Fitting a nanobody to a helical site on a TetR family regulator

The site posed a problem of mixed chemistry: a binder had to cover leucines, isoleucine and methionines on a mostly helical surface while accommodating the charged side chains among them. The target was the TetR family transcriptional regulator C-terminal domain-containing protein of Streptomyces erythrochromogenes, possibly just one domain of it, and the binder was a 125-residue nanobody. The structures and binding effects here all came from prediction, not from measurement.

Target sequence: MLDHTVELLQAGVARGELRPGTDCEAAGREILAVMDGLQIQWVLAPASVDMPARLRGFLDRLLRDLSPA

Starting nanobody: QVQLVESGGGVVQTGDSLMLSCTVSGHISSDNYMGWFRQTPRKQREFVAAISRSGDSTIYGNSVKGRFTVSRDNAKNMVYLRMNSLKPEDTAVYFCAVLKGTELIVLFPQLYDYWGQGTQVTVSS

Residues are numbered sequentially along each chain, not by an antibody scheme. Every substitution was in the binder and was made on the running best, initially the starting nanobody. That nanobody met the target mainly through CDR3, with help from CDR2 and framework F47.

The first design was I59G+E103Y. In CDR2, I59 had rested against target L8, and in CDR3, E103 had formed a salt bridge with target R15. Binding was predicted to be far weaker than for the running best. The variant could not be placed on the target with confidence, so its contacts are unknown. Losing a nonpolar side chain and a charge pair together was plausibly too costly.

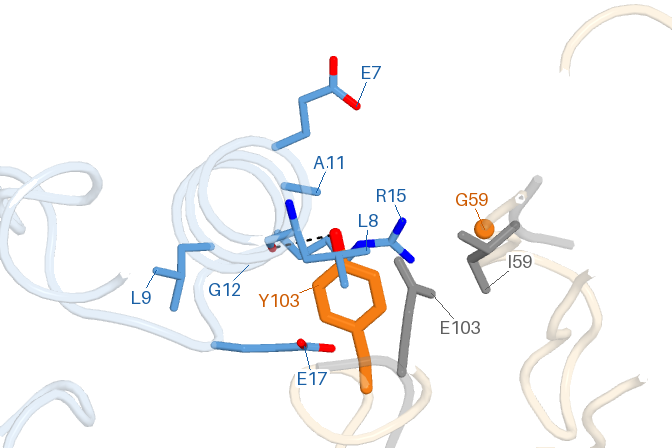
I59G+E103Y near target L8, R15 and E17, with old side chains in gray, new ones in orange and target residues in blue, as in all close-ups. These views use one predicted model apiece and draw its polar contacts as dashes; the text goes by what most predictions agree on, which may be fewer bonds.

S57R+I59T changed two CDR2 residues: S57, which had no lasting target contact, and I59, beside target L8. This variant was predicted to bind better and became the running best. T59 kept the L8 contact and added a hydrogen bond to target H4, while R57 lay against target R15 despite their shared charge. Threonine offers both a methyl and a hydroxyl, which may suit this spot, but either substitution could have supplied the gain.

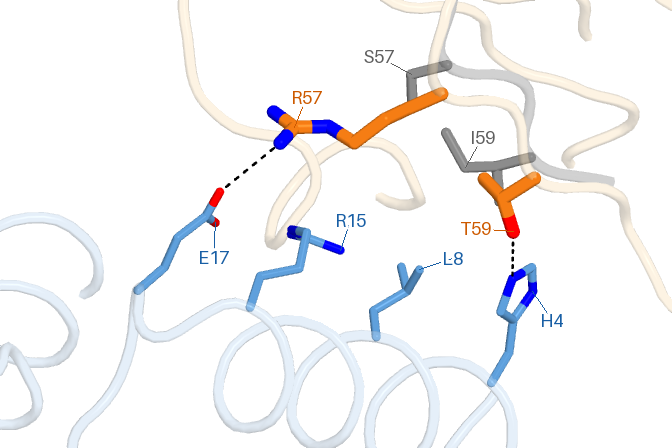
S57R+I59T with target H4, L8, R15 and E17.

L99V+L104V shortened two CDR3 leucines. L99 had only grazed target R56, whereas L104 had contacted target L8, L9, L18 and L63. The pair was predicted to enhance affinity and was carried forward. V99 still grazed R56, V104 kept all of those leucines except L18, and binder F108 gained target L32. Smaller side chains may have let the loop settle more closely, though the substitutions were not separated.

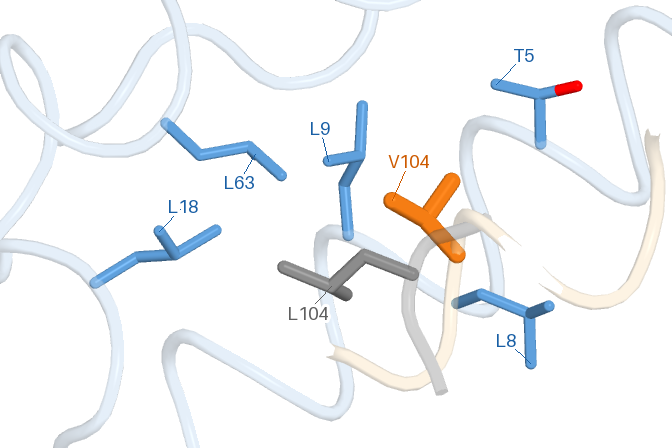
L104V with target T5, L8, L9, L18 and L63.

D113E lengthened a CDR3 acid that had made marginal contact with target R56. The binder was predicted to match the running best, and the substitution was not kept. E113 found no steady partner, suggesting that this position lay outside the working interface.

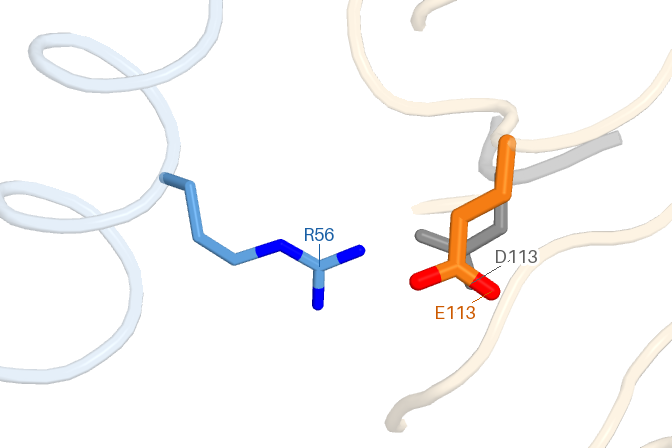
D113E with target R56.

R57E+D113R reversed two charges, at R57 against target R15 and at D113 on the fringe of target R56. With both made, binding was expected to be comparable, so the running best stood. E57 formed a salt bridge with R15 but also approached the negative target E17, and R113 held no contact. The new attraction may have been offset by the new repulsion.

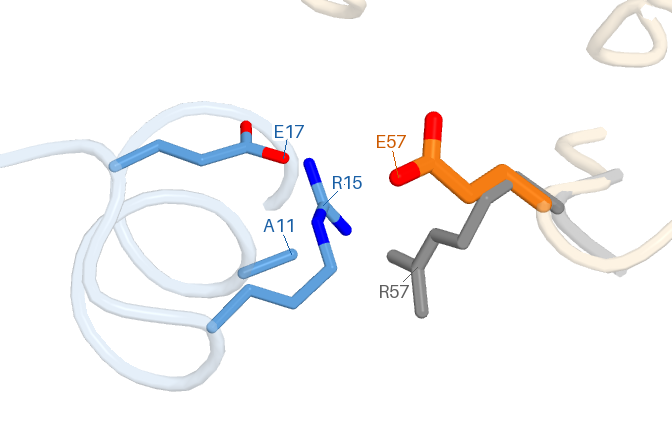
R57E with target A11, R15 and E17.

R57S+V104L restored two starting residues, replacing R57 beside target R15 and V104 among target L8, L9 and L63. The predicted change in binding was a decrease. S57 lost touch with the target, and L104 exchanged L9 for target T5, although binder F108 picked up target L55 and L59. At least one of R57 and V104 therefore seemed to be contributing.

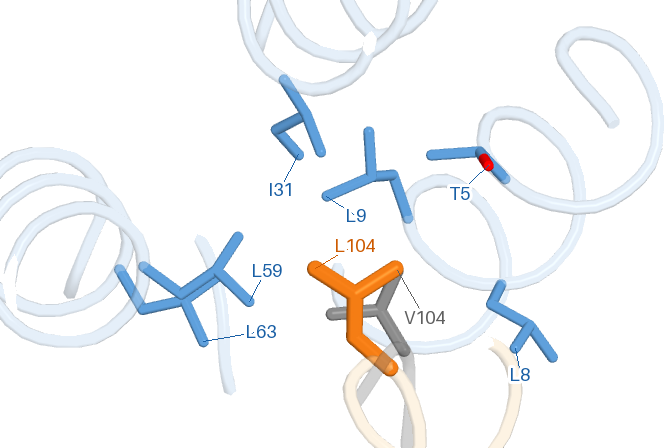
V104L with target T5, L8, L9, I31, L59 and L63.

L111F enlarged a CDR3 residue that had lain against target L55 and R56 and made a backbone hydrogen bond to R56. The variant was predicted to bind less strongly than the running best. F111 kept those interactions and added target M35. Elsewhere, binder T102 gained target L63, V104 traded L63 for target L59, and I105 also reached L59. The ring may have nudged the loop out of its preferred fit, but the contacts alone did not explain the loss.

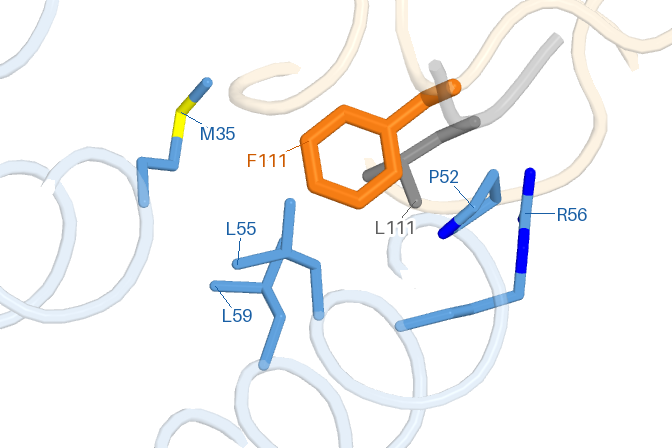
L111F with target M35, P52, L55, R56 and L59.

F108D put an acid in place of the CDR3 ring that had sat against target I31, L32 and M35. This variant was predicted to bind far worse, and no reliable binding arrangement emerged. Aspartate would remove a broad nonpolar surface and bring a charge into a patch with nothing to compensate it, the likely cause of the loss.

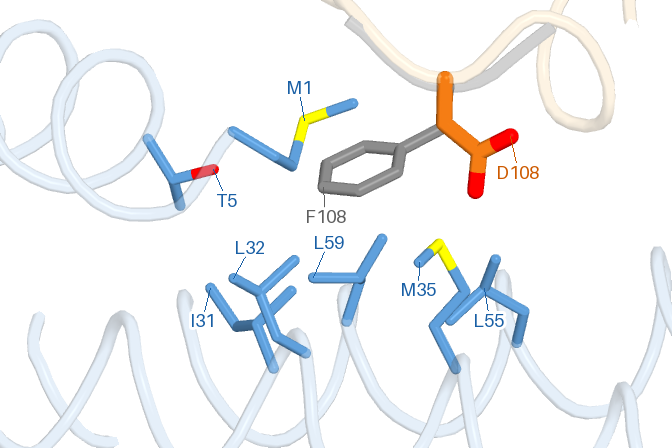
F108D laid onto the earlier design's pose, with target M1, T5, I31, L32, M35, L55 and L59.

V99I+T102V altered two CDR3 residues that had only brushed the target, at R56 and L63 respectively. The pair was predicted to preserve affinity and was not adopted. I99 made no steady contact, V102 still brushed L63, and binder V104 lost L63. Extra nonpolar character apparently bought little at these edge positions.

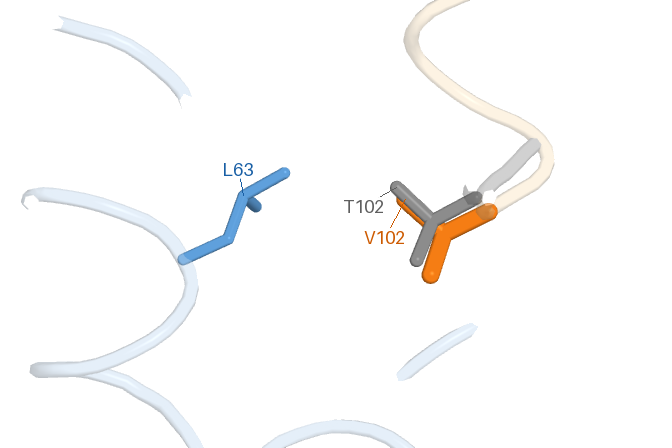
T102V with target L63.

F108L+L111E replaced F108, against target I31, L32 and M35, and L111, against target L55 and R56. The binder was predicted to underperform the running best. L108 touched only L55. E111 kept the backbone hydrogen bond, formed a salt bridge with R56 and met target P52, but left L55. Binder V104 and L107 also lost contacts, while T102 and I105 gained some. The charge pair probably could not repay the disturbed nonpolar packing.

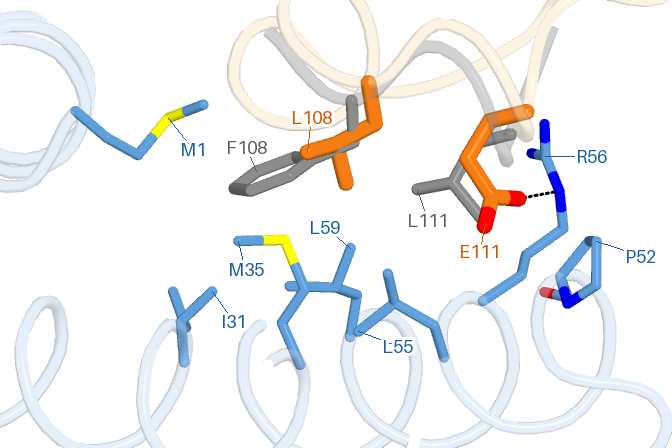
F108L+L111E with target M1, I31, M35, P52, L55, R56 and L59.

R57D+V99P changed R57, beside target R15, and V99, at the edge of target R56. With these substitutions, binding was expected to be far poorer. D57 made a salt bridge with R15, but P99 had no steady contact, and binder E103 and V104 both lost target L8. Because an acid at 57 had been tolerated earlier, proline distorting the base of CDR3 was the likelier culprit, though this was not isolated.

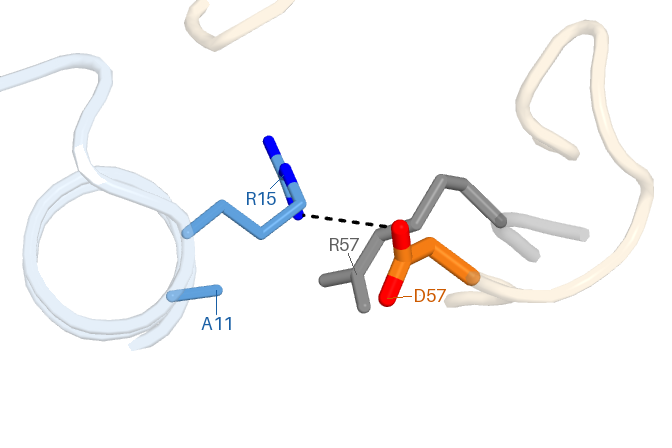
R57D with target A11 and R15.

T59I+E103I replaced two polar residues that both touched target L8. T59 had also hydrogen-bonded to target H4, and E103 had paired with target R15. The prediction was a large decrease in binding. Both isoleucines still touched L8, but both polar interactions were gone, and a new salt bridge from binder D56 to R15 evidently did not make up for them. Nonpolar contact alone seemed insufficient on this side of the site.

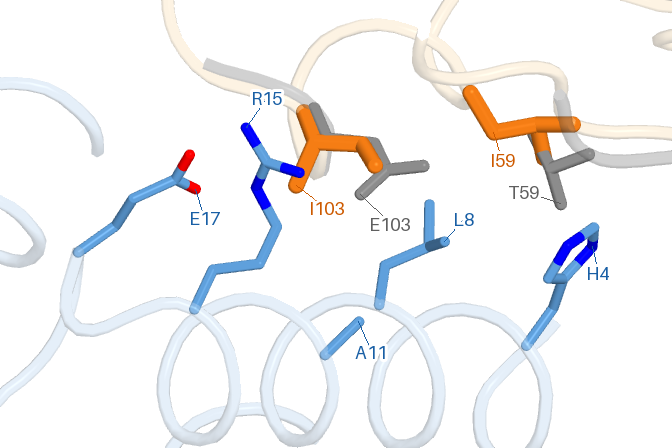
T59I+E103I with target H4, L8, A11, R15 and E17.

V106I+L107I made two conservative CDR3 substitutions. V106 had skimmed target L8, and L107 had covered target M1, H4, T5 and L8. Predicted binding was weaker than for the running best. Both isoleucines kept their predecessors' partners and binder F108 gained M1, but binder V104 lost L8. Altered side-chain shape may have shifted the loop, although the contacts gave only a thin explanation.

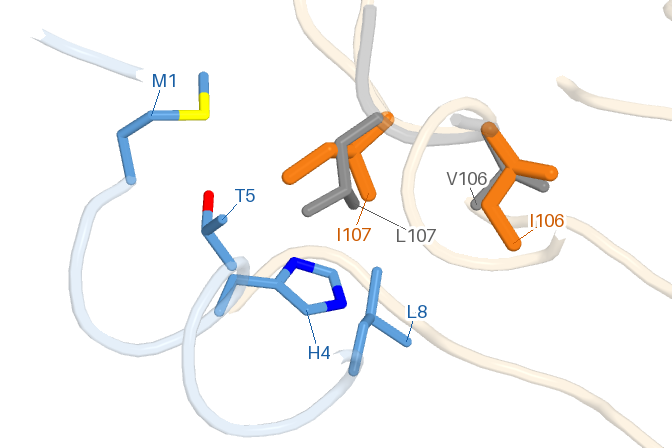
V106I+L107I with target M1, H4, T5 and L8.

T59Y put an aromatic ring in place of the threonine that had touched target L8 and hydrogen-bonded to target H4. The variant was predicted to bind far worse. Y59 kept L8 but lost the hydrogen bond, binder V104 came off L8, and binder E103 moved near the like-charged target E17. Tyrosine was probably too large to place its hydroxyl where threonine had, and it may have displaced its neighbors.

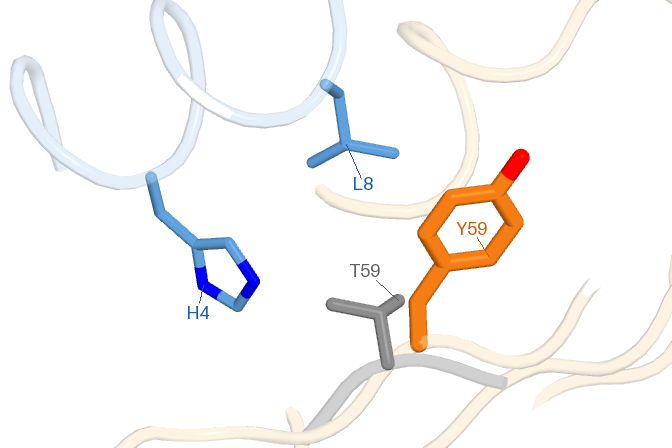
T59Y with target H4 and L8.

L107T put a smaller, more polar residue where leucine had spanned target M1, H4, T5 and L8. It was predicted to lower affinity. T107 reached only H4, suggesting that leucine's length and nonpolar surface were needed to cover the start of this helix.

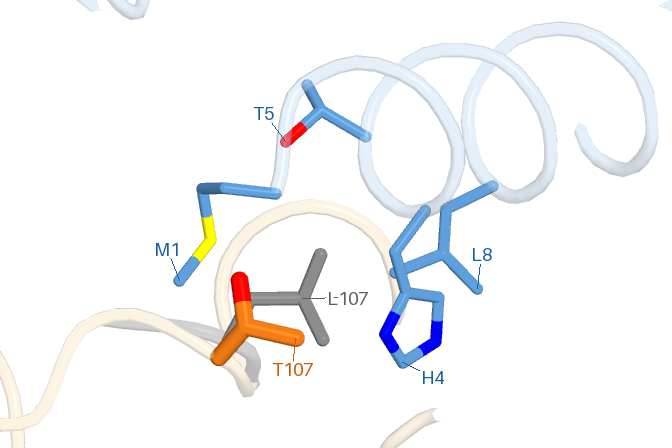
L107T with target M1, H4, T5 and L8.

I105Y enlarged a CDR3 residue that had made only glancing contact with target R56 and L59. The binder was predicted to outbind the running best by a wide margin and replaced it. Y105 lay against target R56, L59 and L63 and hydrogen-bonded to both the side chain and the backbone of target D60, while binder V104 gave up L63. The ring apparently filled underused space along this helix and brought its hydroxyl to polar partners.

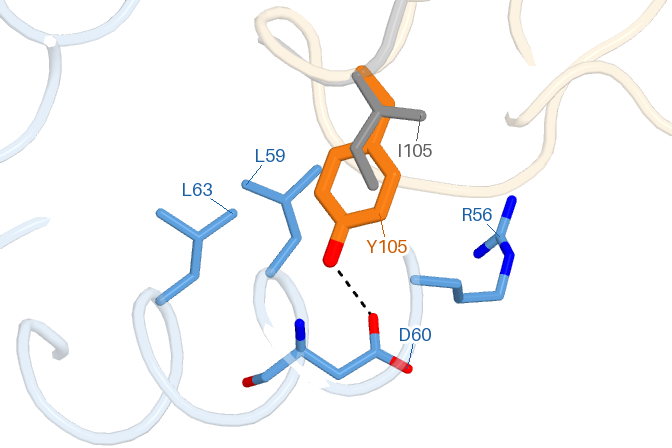
I105Y with target R56, L59, D60 and L63.

This design was the overall best. It carried S57R+I59T+L99V+L104V+I105Y, had a confidently modelled interface, and was predicted to bind far better than the starting nanobody.

Final nanobody: QVQLVESGGGVVQTGDSLMLSCTVSGHISSDNYMGWFRQTPRKQREFVAAISRSGDRTTYGNSVKGRFTVSRDNAKNMVYLRMNSLKPEDTAVYFCAVVKGTEVYVLFPQLYDYWGQGTQVTVSS

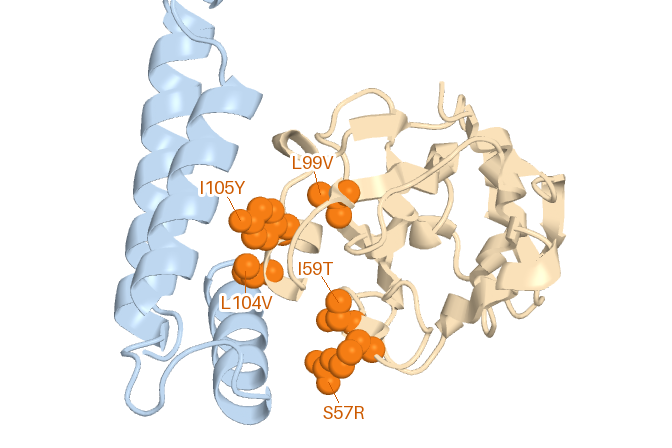
The final complex, with the target in pale blue, the binder in pale orange and side chains that differ from the start as orange spheres.

The predictions favored a closely fitted nonpolar CDR3 with a few well-placed polar groups. In the binder, that meant phenylalanine at 108 against target I31, L32 and M35, leucine at 107 over target H4, T5 and L8, and leucine at 111 against target L55 and R56. Tyrosine at 105, reaching target D60, gave the only gain traced to a single substitution. A small polar residue at 59, threonine, suited target H4, while valine at 104 against target L8 and L9 and glutamate at 103 against target R15 were favored on evidence from paired substitutions. Binder F47 on target H4, Q110 on target M51 and the backbone hydrogen bond from K100 to target R56 persisted but were never varied.

The predictions argued against charge at binder position 108, aromatic bulk at 59 or 111, a short polar residue at 107 and probably proline at 99. Every design that pulled binder 104 off target L8 was predicted to bind less well. Conservative changes at binder 99, 102 and 113 offered little, and new salt bridges from 57 or 111 brought no predicted gain in the combinations tried.